Nanobody variants against bacterial acylphosphatase

Target, bacterial acylphosphatase: MKRAEIIVNGLVQGVGFRYYVLRHAQKLGLKGYVKNLFSGEVLTVVEGEEYKIEELFNLIKIGPPMSDVKNAFIKWFEPKNEFTKFEIRY

Starting nanobody: EVQLVESGGGVVQPGRSLRLSCAASGFTFDILSDHWVRQAPGKGLEWIGNIFNNGPTFYNPSLKSLVTISRDDSTNTLYLQMNSLRAEDTAIYYCARIVWDEDGGSSFLKFYWGKGTLVTVSS

In silico complex, binder last:
């Protein structure tokens, strides 16, 4: 059990990015949320098995077909076990 | 105590350039990125651009040809260079810093704002 927070920038808003992350996180059994930041980034907050989070991060670096991810950052934390589902937040 | 303090604002003629500074102090967190944001009279916040702690910079596409963001790590100071200033560039200019703070609520990202510096572009 680990927690990660993932930031991507580039052409990542308005291109279905949050739904892309939602679908993949749910398939991996991960919990947390994804949201757009005011400054144009997409933030993903996720808890689960480390290797599943790593797989999600690799998928996030690719992004959906209409996106263009310019930078991606991941930072690891001790889990808070605060999520029961993966959702989109606003 | 963490602080972000902007300086370098004032009255400037159209077509001129101006460099704003943002002095950061007291931060003990992992830093993700530093940002410049502005608010024109009667308008909402407009993101200008950022610089990530590892160096890459990104800009609002509508402003990218007019602005440059840089950082001097030895003085912990963020800069905004603005060129060919226009009346519509009149605004309060804020710097902001995003850090990783494990006490930061539902996300460990925490956003710190400066108090702003006023730039007036006027003949």

All structures and binding changes here are computational predictions, and none has been confirmed by measurement.

In the Pro56→Asp/Phe108→Leu variant (numbered sequentially along each chain), the bond with the target is predicted to be weaker than in the starting design, which remains the parent. Binder Pro56, in CDR2, rests against target Asn71, while Phe108, in CDR3, lies among target Arg3, Glu5, Phe77 and Lys80 and hydrogen-bonds to Glu5 through the backbone. The candidate cannot be placed reliably on the target. Losing either the rigid proline or the broad aromatic ring could be responsible.

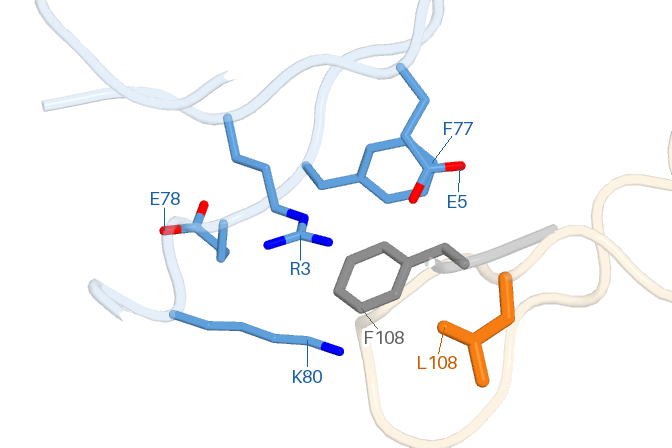
Binder Phe108→Leu, with the old side chain in gray, the new one in orange, and target Arg3, Glu5, Phe77 and Lys80 in blue. Here and below, any dashes link polar atoms that lie close in one sampled model; a bond that most other predictions lack is treated as absent in the text.

The binder is altered by Ser107→Gly in CDR3. Its predicted grip on the target is thereby loosened. The serine only grazes target Arg3, Glu5, Tyr33, Leu43 and Val45, yet without it the model settles on no clear arrangement. Glycine frees the backbone, so the loop may hold its binding shape less well.

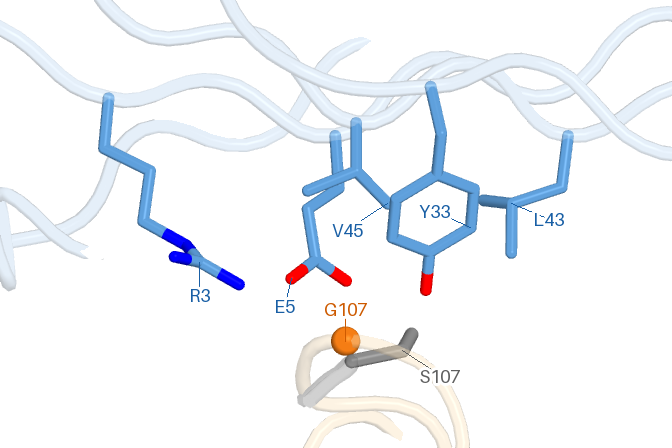
Binder Ser107→Gly beside target Arg3, Glu5, Tyr33, Leu43 and Val45.

Predicted binding verdict, Phe52→Tyr in the binder: improved. This CDR2 phenylalanine lies against target Asn9 and Phe73. Tyrosine keeps both contacts and also reaches target Glu41, with which it forms a hydrogen bond. The gain probably comes from offering the carboxylate a hydroxyl donor while preserving the ring's packing. This candidate becomes the parent.

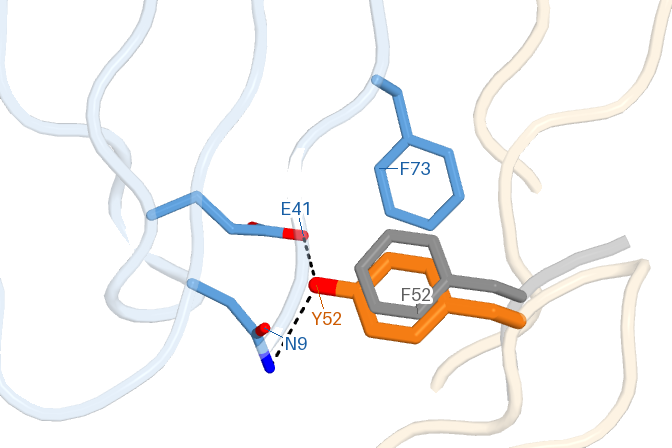
Binder Phe52→Tyr with target Asn9, Glu41 and Phe73.

Scored Leu32→His/Glu102→Gly. Predicted verdict: a large loss. In the parent, CDR1 Leu32 covers target Ile7 and Phe73, and CDR3 Glu102 leans on target Phe77. No dependable complex emerges for the candidate. A polar imidazole may suit that hydrophobic patch poorly, and glycine may slacken CDR3, but the two effects cannot be separated.

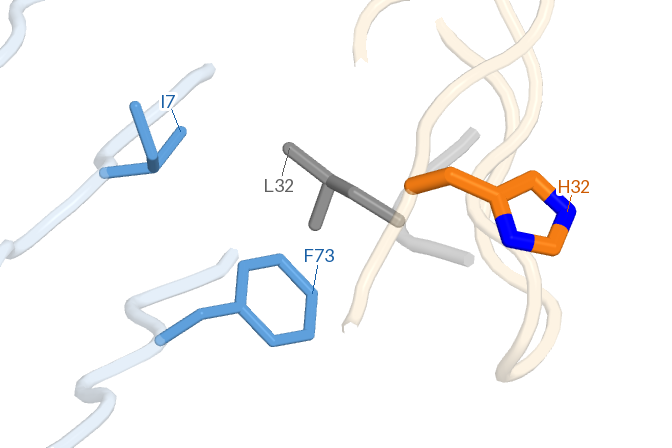
Binder Leu32→His with target Ile7 and Phe73.

In the Phe58→Asn/Asp103→Pro variant, the modelled bond with the target is stronger than in the parent. In CDR2, Phe58 lies across target Asn9, Lys70 and Asn71, whereas asparagine hydrogen-bonds to Asn9 and Lys70, plausibly a better match for such polar neighbours. In CDR3, Asp103 has no lasting contact, and proline only brushes target Lys80, though it may stiffen the loop. Elsewhere, binder Tyr52 gains contact with target Asn71 and binder Ser106 a hydrogen bond to target Arg89, while binder Glu102 leaves target Phe77. Neither mutation can be credited alone, and both are carried forward.

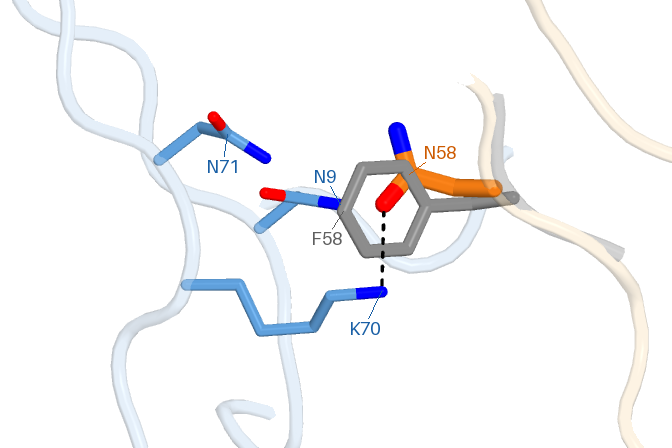
Binder Phe58→Asn with target Asn9, Lys70 and Asn71.

The binder is altered by Trp100→Phe. Its grip is predicted to loosen greatly. The parent's CDR3 tryptophan rests on target Lys75 and Phe77, and the phenylalanine version has no well-defined placement. Aromatic character alone seems insufficient here, perhaps because it takes the larger indole to span the lysine's aliphatic stem and the neighbouring ring.

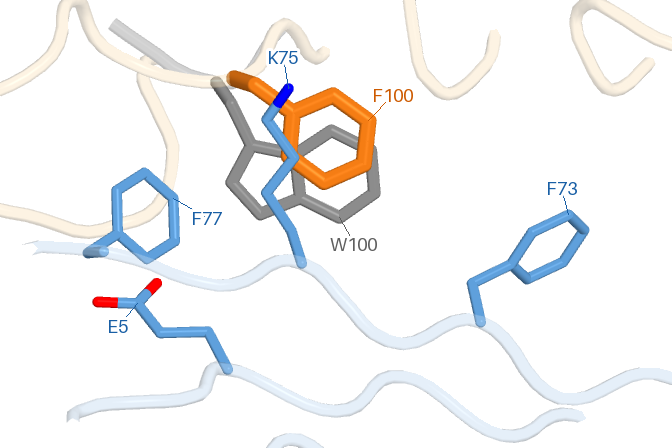
Binder Trp100→Phe, laid onto the parent's pose, with target Glu5, Phe73, Lys75 and Phe77.

Computed binding verdict, Phe108→Leu alone in the binder: much worsened. The mutation removes the ring that sits among target Arg3, Glu5, Phe77 and Lys80, and the binding geometry becomes uncertain. Leucine is hydrophobic but lacks the flat face that these long side chains and the target's ring appear to favor. This suggests it also contributed to the first candidate's loss.

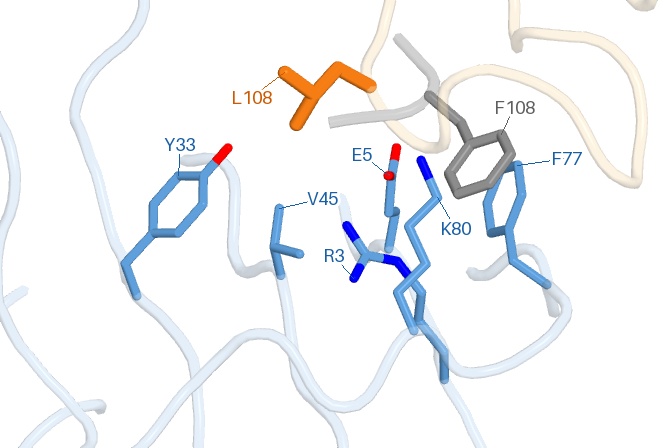
Binder Phe108→Leu among target Arg3, Glu5, Tyr33, Val45, Phe77 and Lys80.

Scored Trp100→His/Ser106→Lys. Predicted verdict: a heavy loss. Binder Trp100 covers target Lys75 and Phe77, while Ser106, also in CDR3, makes a backbone hydrogen bond to target Arg3 and further hydrogen bonds to target Tyr33 and Arg89. The candidate's own contacts cannot be read reliably. Histidine offers less surface than tryptophan, and lysine brings length and positive charge near two arginines, so either could do harm.

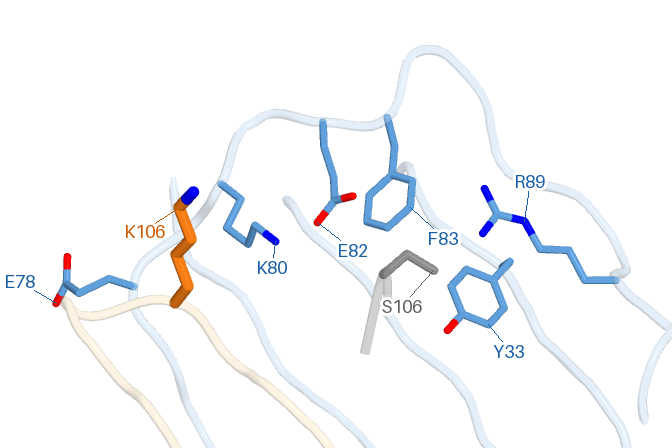
Binder Ser106→Lys, superposed on the parent's pose, near target Tyr33, Lys80, Glu82 and Arg89.

In the Ser107→Arg variant, the bond with the target is expected to be far weaker than in the parent. In this parent, binder Ser107 hydrogen-bonds to target Glu5. Arginine could in principle pair with that glutamate, but no convincing complex forms in the model. Taken with the glycine result, this suggests a tight space that suits a small polar side chain.

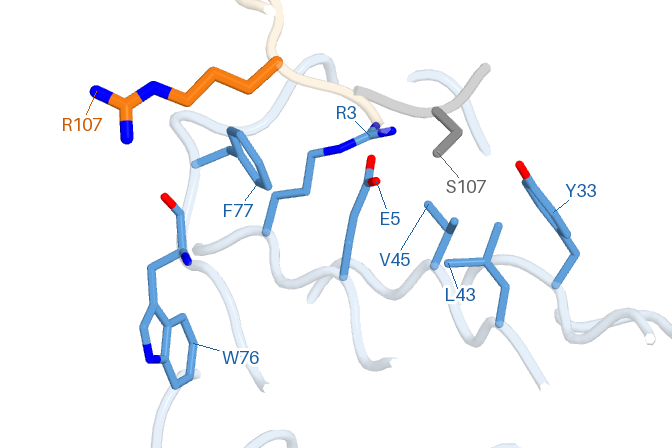
Binder Ser107→Arg, laid onto the parent's pose, among target Arg3, Glu5, Tyr33, Leu43 and Val45.

The binder is altered by Leu32→Met/Trp100→Gln. Its computed grip is thereby sharply loosened. Two packing sites change together, binder Leu32 on target Ile7 and Phe73 and binder Trp100 on target Lys75 and Phe77, and the candidate's position is left unresolved. Glutamine gives up the indole altogether, a likely cost, though this pair alone cannot apportion the loss.

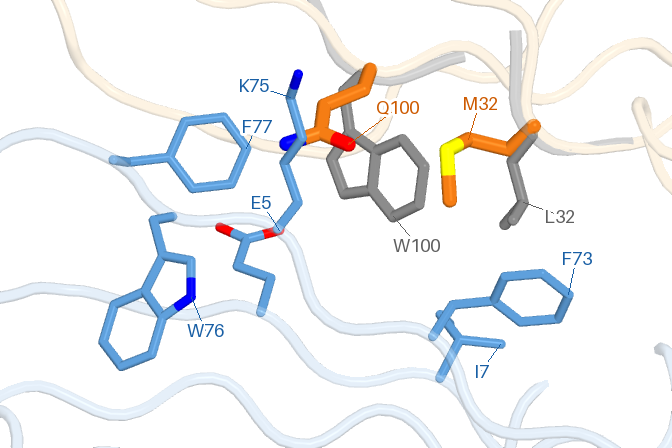
Binder Leu32→Met/Trp100→Gln, overlaid on the parent's pose, with target Ile7, Phe73, Lys75 and Phe77.

Predicted binding verdict, Leu32→Met alone in the binder: much worsened. Even with binder Trp100 intact, replacing the leucine that meets target Ile7 and Phe73 leaves no trustworthy binding mode. Methionine is also nonpolar, so shape is the likelier issue: its longer, unbranched, more flexible chain may fit this site poorly.

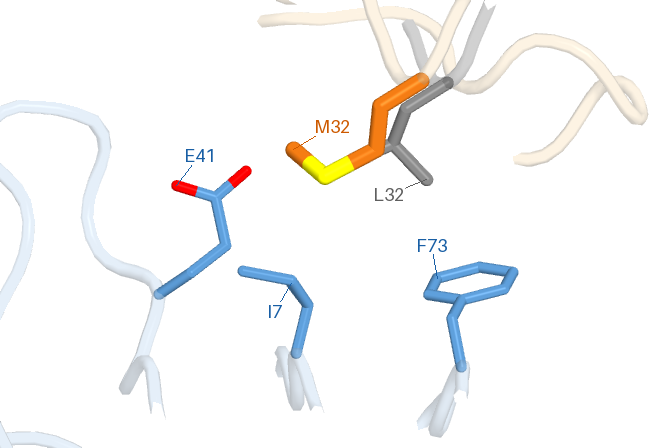
Binder Leu32→Met with target Ile7, Glu41 and Phe73.

Scored Ser106→Trp. Modelled verdict: a large loss. The binder's serine is hydrogen-bonded to target Tyr33 and Arg89 and, through the backbone, to target Arg3. With tryptophan, the binder cannot be positioned with any certainty. The mutation removes the hydroxyl, and its bulk probably keeps the loop from approaching closely enough to make those bonds.

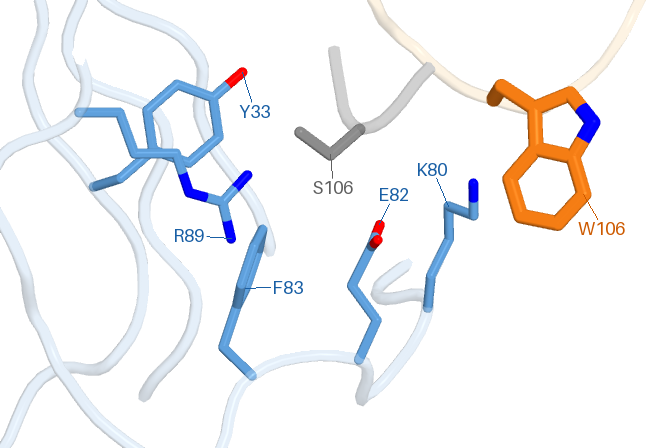
Binder Ser106→Trp, superposed on the parent's pose, near target Tyr33, Lys80, Glu82, Phe83 and Arg89.

In the Leu109→Ala variant, the predicted bond with the target is far weaker than in the parent. This CDR3 leucine nestles against target Ile7 and Leu43 and makes a backbone hydrogen bond to target Glu5. The candidate yields no reliable structure of the complex. A methyl group is presumably too short to cover the two hydrophobic strand residues.

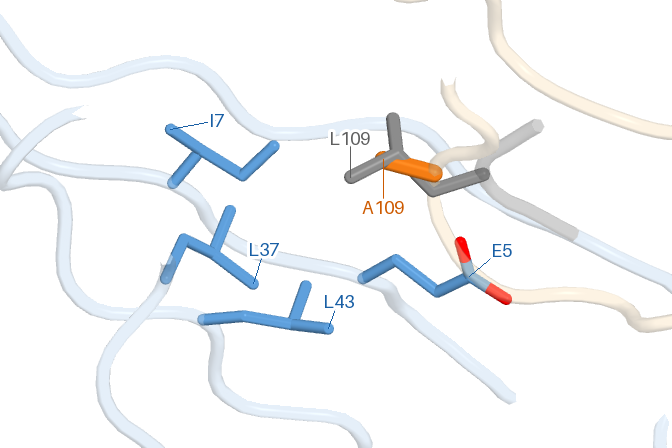
Binder Leu109→Ala with target Glu5, Ile7, Leu37 and Leu43.

The binder is altered by Ile98→Glu/Phe108→Tyr, both in CDR3. Its predicted grip is thereby greatly tightened. Tyr108 keeps the phenylalanine's contacts with target Arg3, Glu5, Phe77 and Lys80, including the backbone bond to Glu5. Binder Ile98 has no persistent contact, and its replacement sits near target Glu41, a normally unfavorable meeting of like charges.

Around them, binder Ser106 gains a backbone hydrogen bond to target Tyr33, and binder Phe111 gains packing against target Leu37. Binder framework residues Val37 and Trp47 lose contact with target Phe38, and binder Ser107 loses its bond to target Glu5. These contacts do not explain so large a gain, and neither mutation is tested alone. Both pass into the new parent.

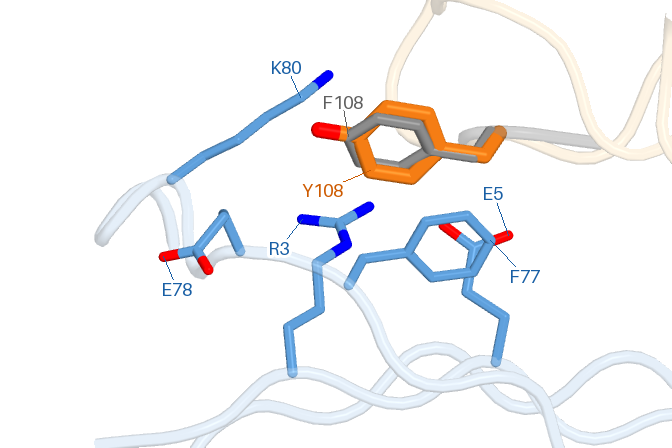
Binder Phe108→Tyr among target Arg3, Glu5, Phe77, Glu78 and Lys80.

Predicted binding verdict, Leu32→Ile/Tyr52→Leu in the binder: worsened. Ile32 keeps target Phe73 but loses target Ile7. Leu52 still meets target Asn71 and Phe73 but gives up target Asn9 and the hydrogen bond to Glu41. Binder Asp30, Asn54 and Pro56 also lose their packing against target Lys75, Phe73 and Asn71, respectively, which suggests that both CDR1 and CDR2 sit less snugly.

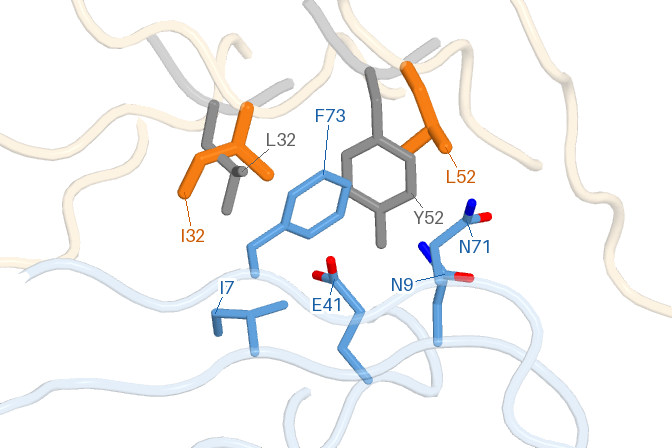
Binder Leu32→Ile/Tyr52→Leu with target Ile7, Asn9, Glu41, Asn71 and Phe73.

Scored Tyr52→Ala/Phe111→Tyr. Computed verdict: a large loss. Ala52 only skims target Asn9, Asn71 and Phe73 and makes no bond to Glu41. In CDR3, Phe111 lies against target Leu37 and Phe38, whereas tyrosine makes only faint contact with Leu37, Ser39 and Glu41. Binder Trp100 picks up target Phe73 and Ile74, but binder Asn54 loses target Phe73, and binder Leu109 loses target Leu43 and its backbone bond to Glu5. The interface appears to shift, and either mutation could be the cause.

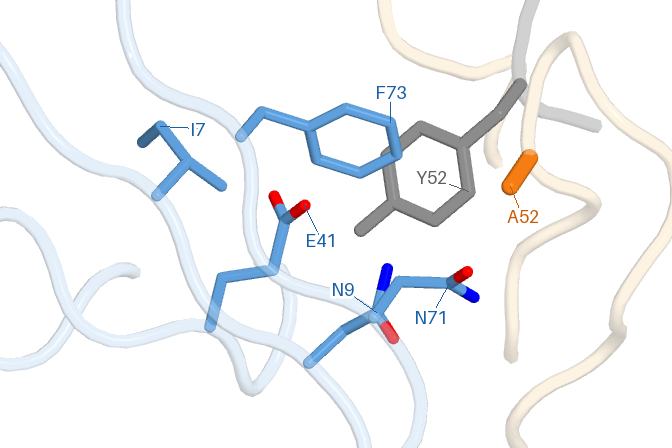
Binder Tyr52→Ala with target Ile7, Asn9, Glu41, Asn71 and Phe73.

In the Ser106→Tyr/Leu109→Ile variant, the modelled bond with the target is weaker than in the parent. Tyr106 retains the backbone bond to target Arg3 and reaches target Glu82, but forfeits the serine's hydrogen bonds and packing with target Tyr33. Ile109 holds on to target Glu5 and Ile7 but misses Leu43, and binder Tyr108 slips off target Arg3. Each mutation sheds contacts, so both may contribute.

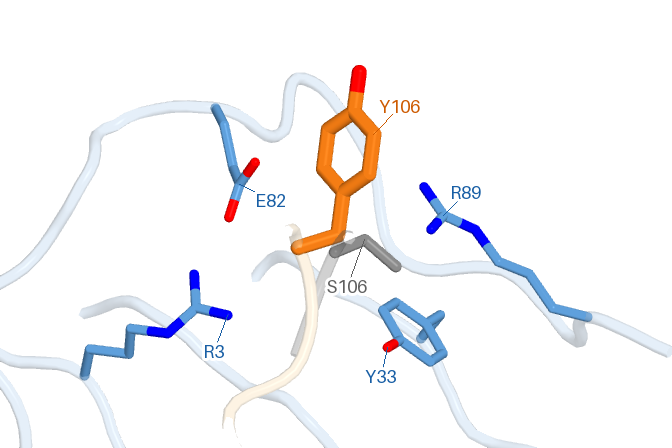
Binder Ser106→Tyr with target Arg3, Tyr33, Glu82 and Arg89.

The binder is altered by Asn58→Gln. Its predicted grip stays about as it was. Longer by one methylene, glutamine loses the asparagine's hydrogen bonds to target Asn9 and Lys70 and meets them only lightly. New hydrogen bonds from binder Tyr52 to target Asn9 and from binder Ser107 to target Glu5 may compensate. The parent keeps Asn58.

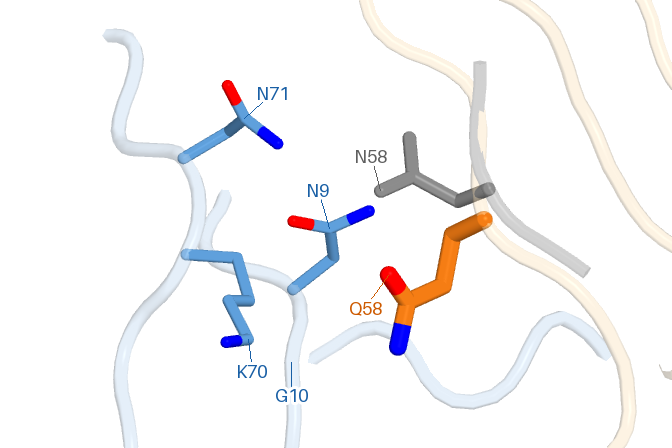
Binder Asn58→Gln with target Asn9, Gly10, Lys70 and Asn71.

Predicted binding verdict, Leu32→Ile alone in the binder: about steady. Leucine contacts target Ile7 and Phe73, while isoleucine has no consistent partner. Binder Leu109 gains target Leu37 and loses its backbone bond to target Glu5. The contacts do not readily explain this tolerance, although the contrast with methionine hints that a compact, branched shape matters. The result also points to Tyr52→Leu as the likelier cause of the loss when the two were combined. The parent keeps Leu32.

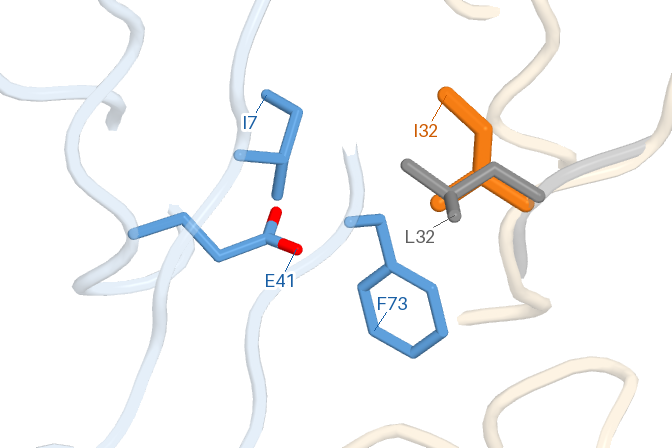
Binder Leu32→Ile with target Ile7, Glu41 and Phe73.

The best design overall carries Phe52→Tyr/Phe58→Asn/Ile98→Glu/Asp103→Pro/Phe108→Tyr. It is predicted to bind far better than the starting nanobody, and its interface is modelled with confidence.

Final nanobody: EVQLVESGGGVVQPGRSLRLSCAASGFTFDILSDHWVRQAPGKGLEWIGNIYNNGPTNYNPSLKSLVTISRDDSTNTLYLQMNSLRAEDTAIYYCAREVWDEPGGSSYLKFYWGKGTLVTVSS

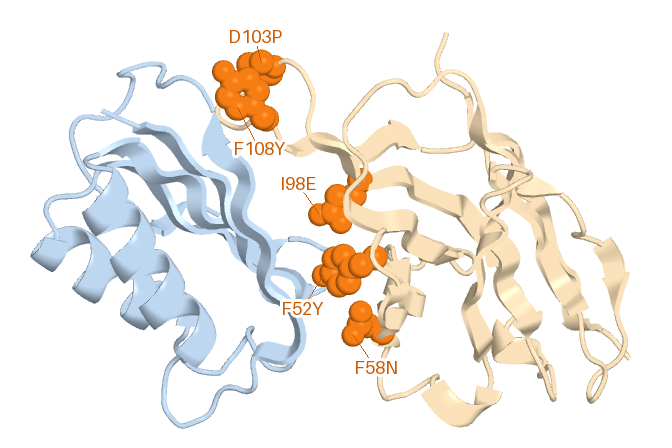
The whole final complex, with the target in pale blue, the binder in pale orange and the side chains that differ from the start as orange spheres.

The predictions favor a binder that covers this target's strands with large CDR3 side chains. Binder position 100 prefers tryptophan, over target Glu5, Ile7, Lys75 and Phe77. Position 108 prefers an aromatic ring among target Arg3, Glu5, Phe77 and Lys80, and position 109 a leucine reaching target Ile7 and Leu43, with both making backbone hydrogen bonds to Glu5. Beside them, small polar serines are favored at binder positions 106 and 107, the former bonding to target Arg3 and Tyr33.

In the binder's other loops, the predictions favor a branched aliphatic residue at 32, near target Ile7 and Phe73, and tyrosine at 52, which combines packing against target Phe73 with a hydrogen bond to Glu41. Either amide side chain serves at 58. Binder Asp30 forms a salt bridge with target Lys75, and binder Phe111 and framework Trp47 and Trp113 cover the target's Leu37 to Ser39 stretch, though none is probed alone. Binder Glu98 and Pro103 arrive only in paired mutations, so their individual worth is unknown.

The changes to avoid, by these predictions, are shrinking the side chains at binder positions 100 and 109, removing the ring at 108 and probably at 52, adding bulk at 106 or 107, and placing glycine at 107 or methionine at 32.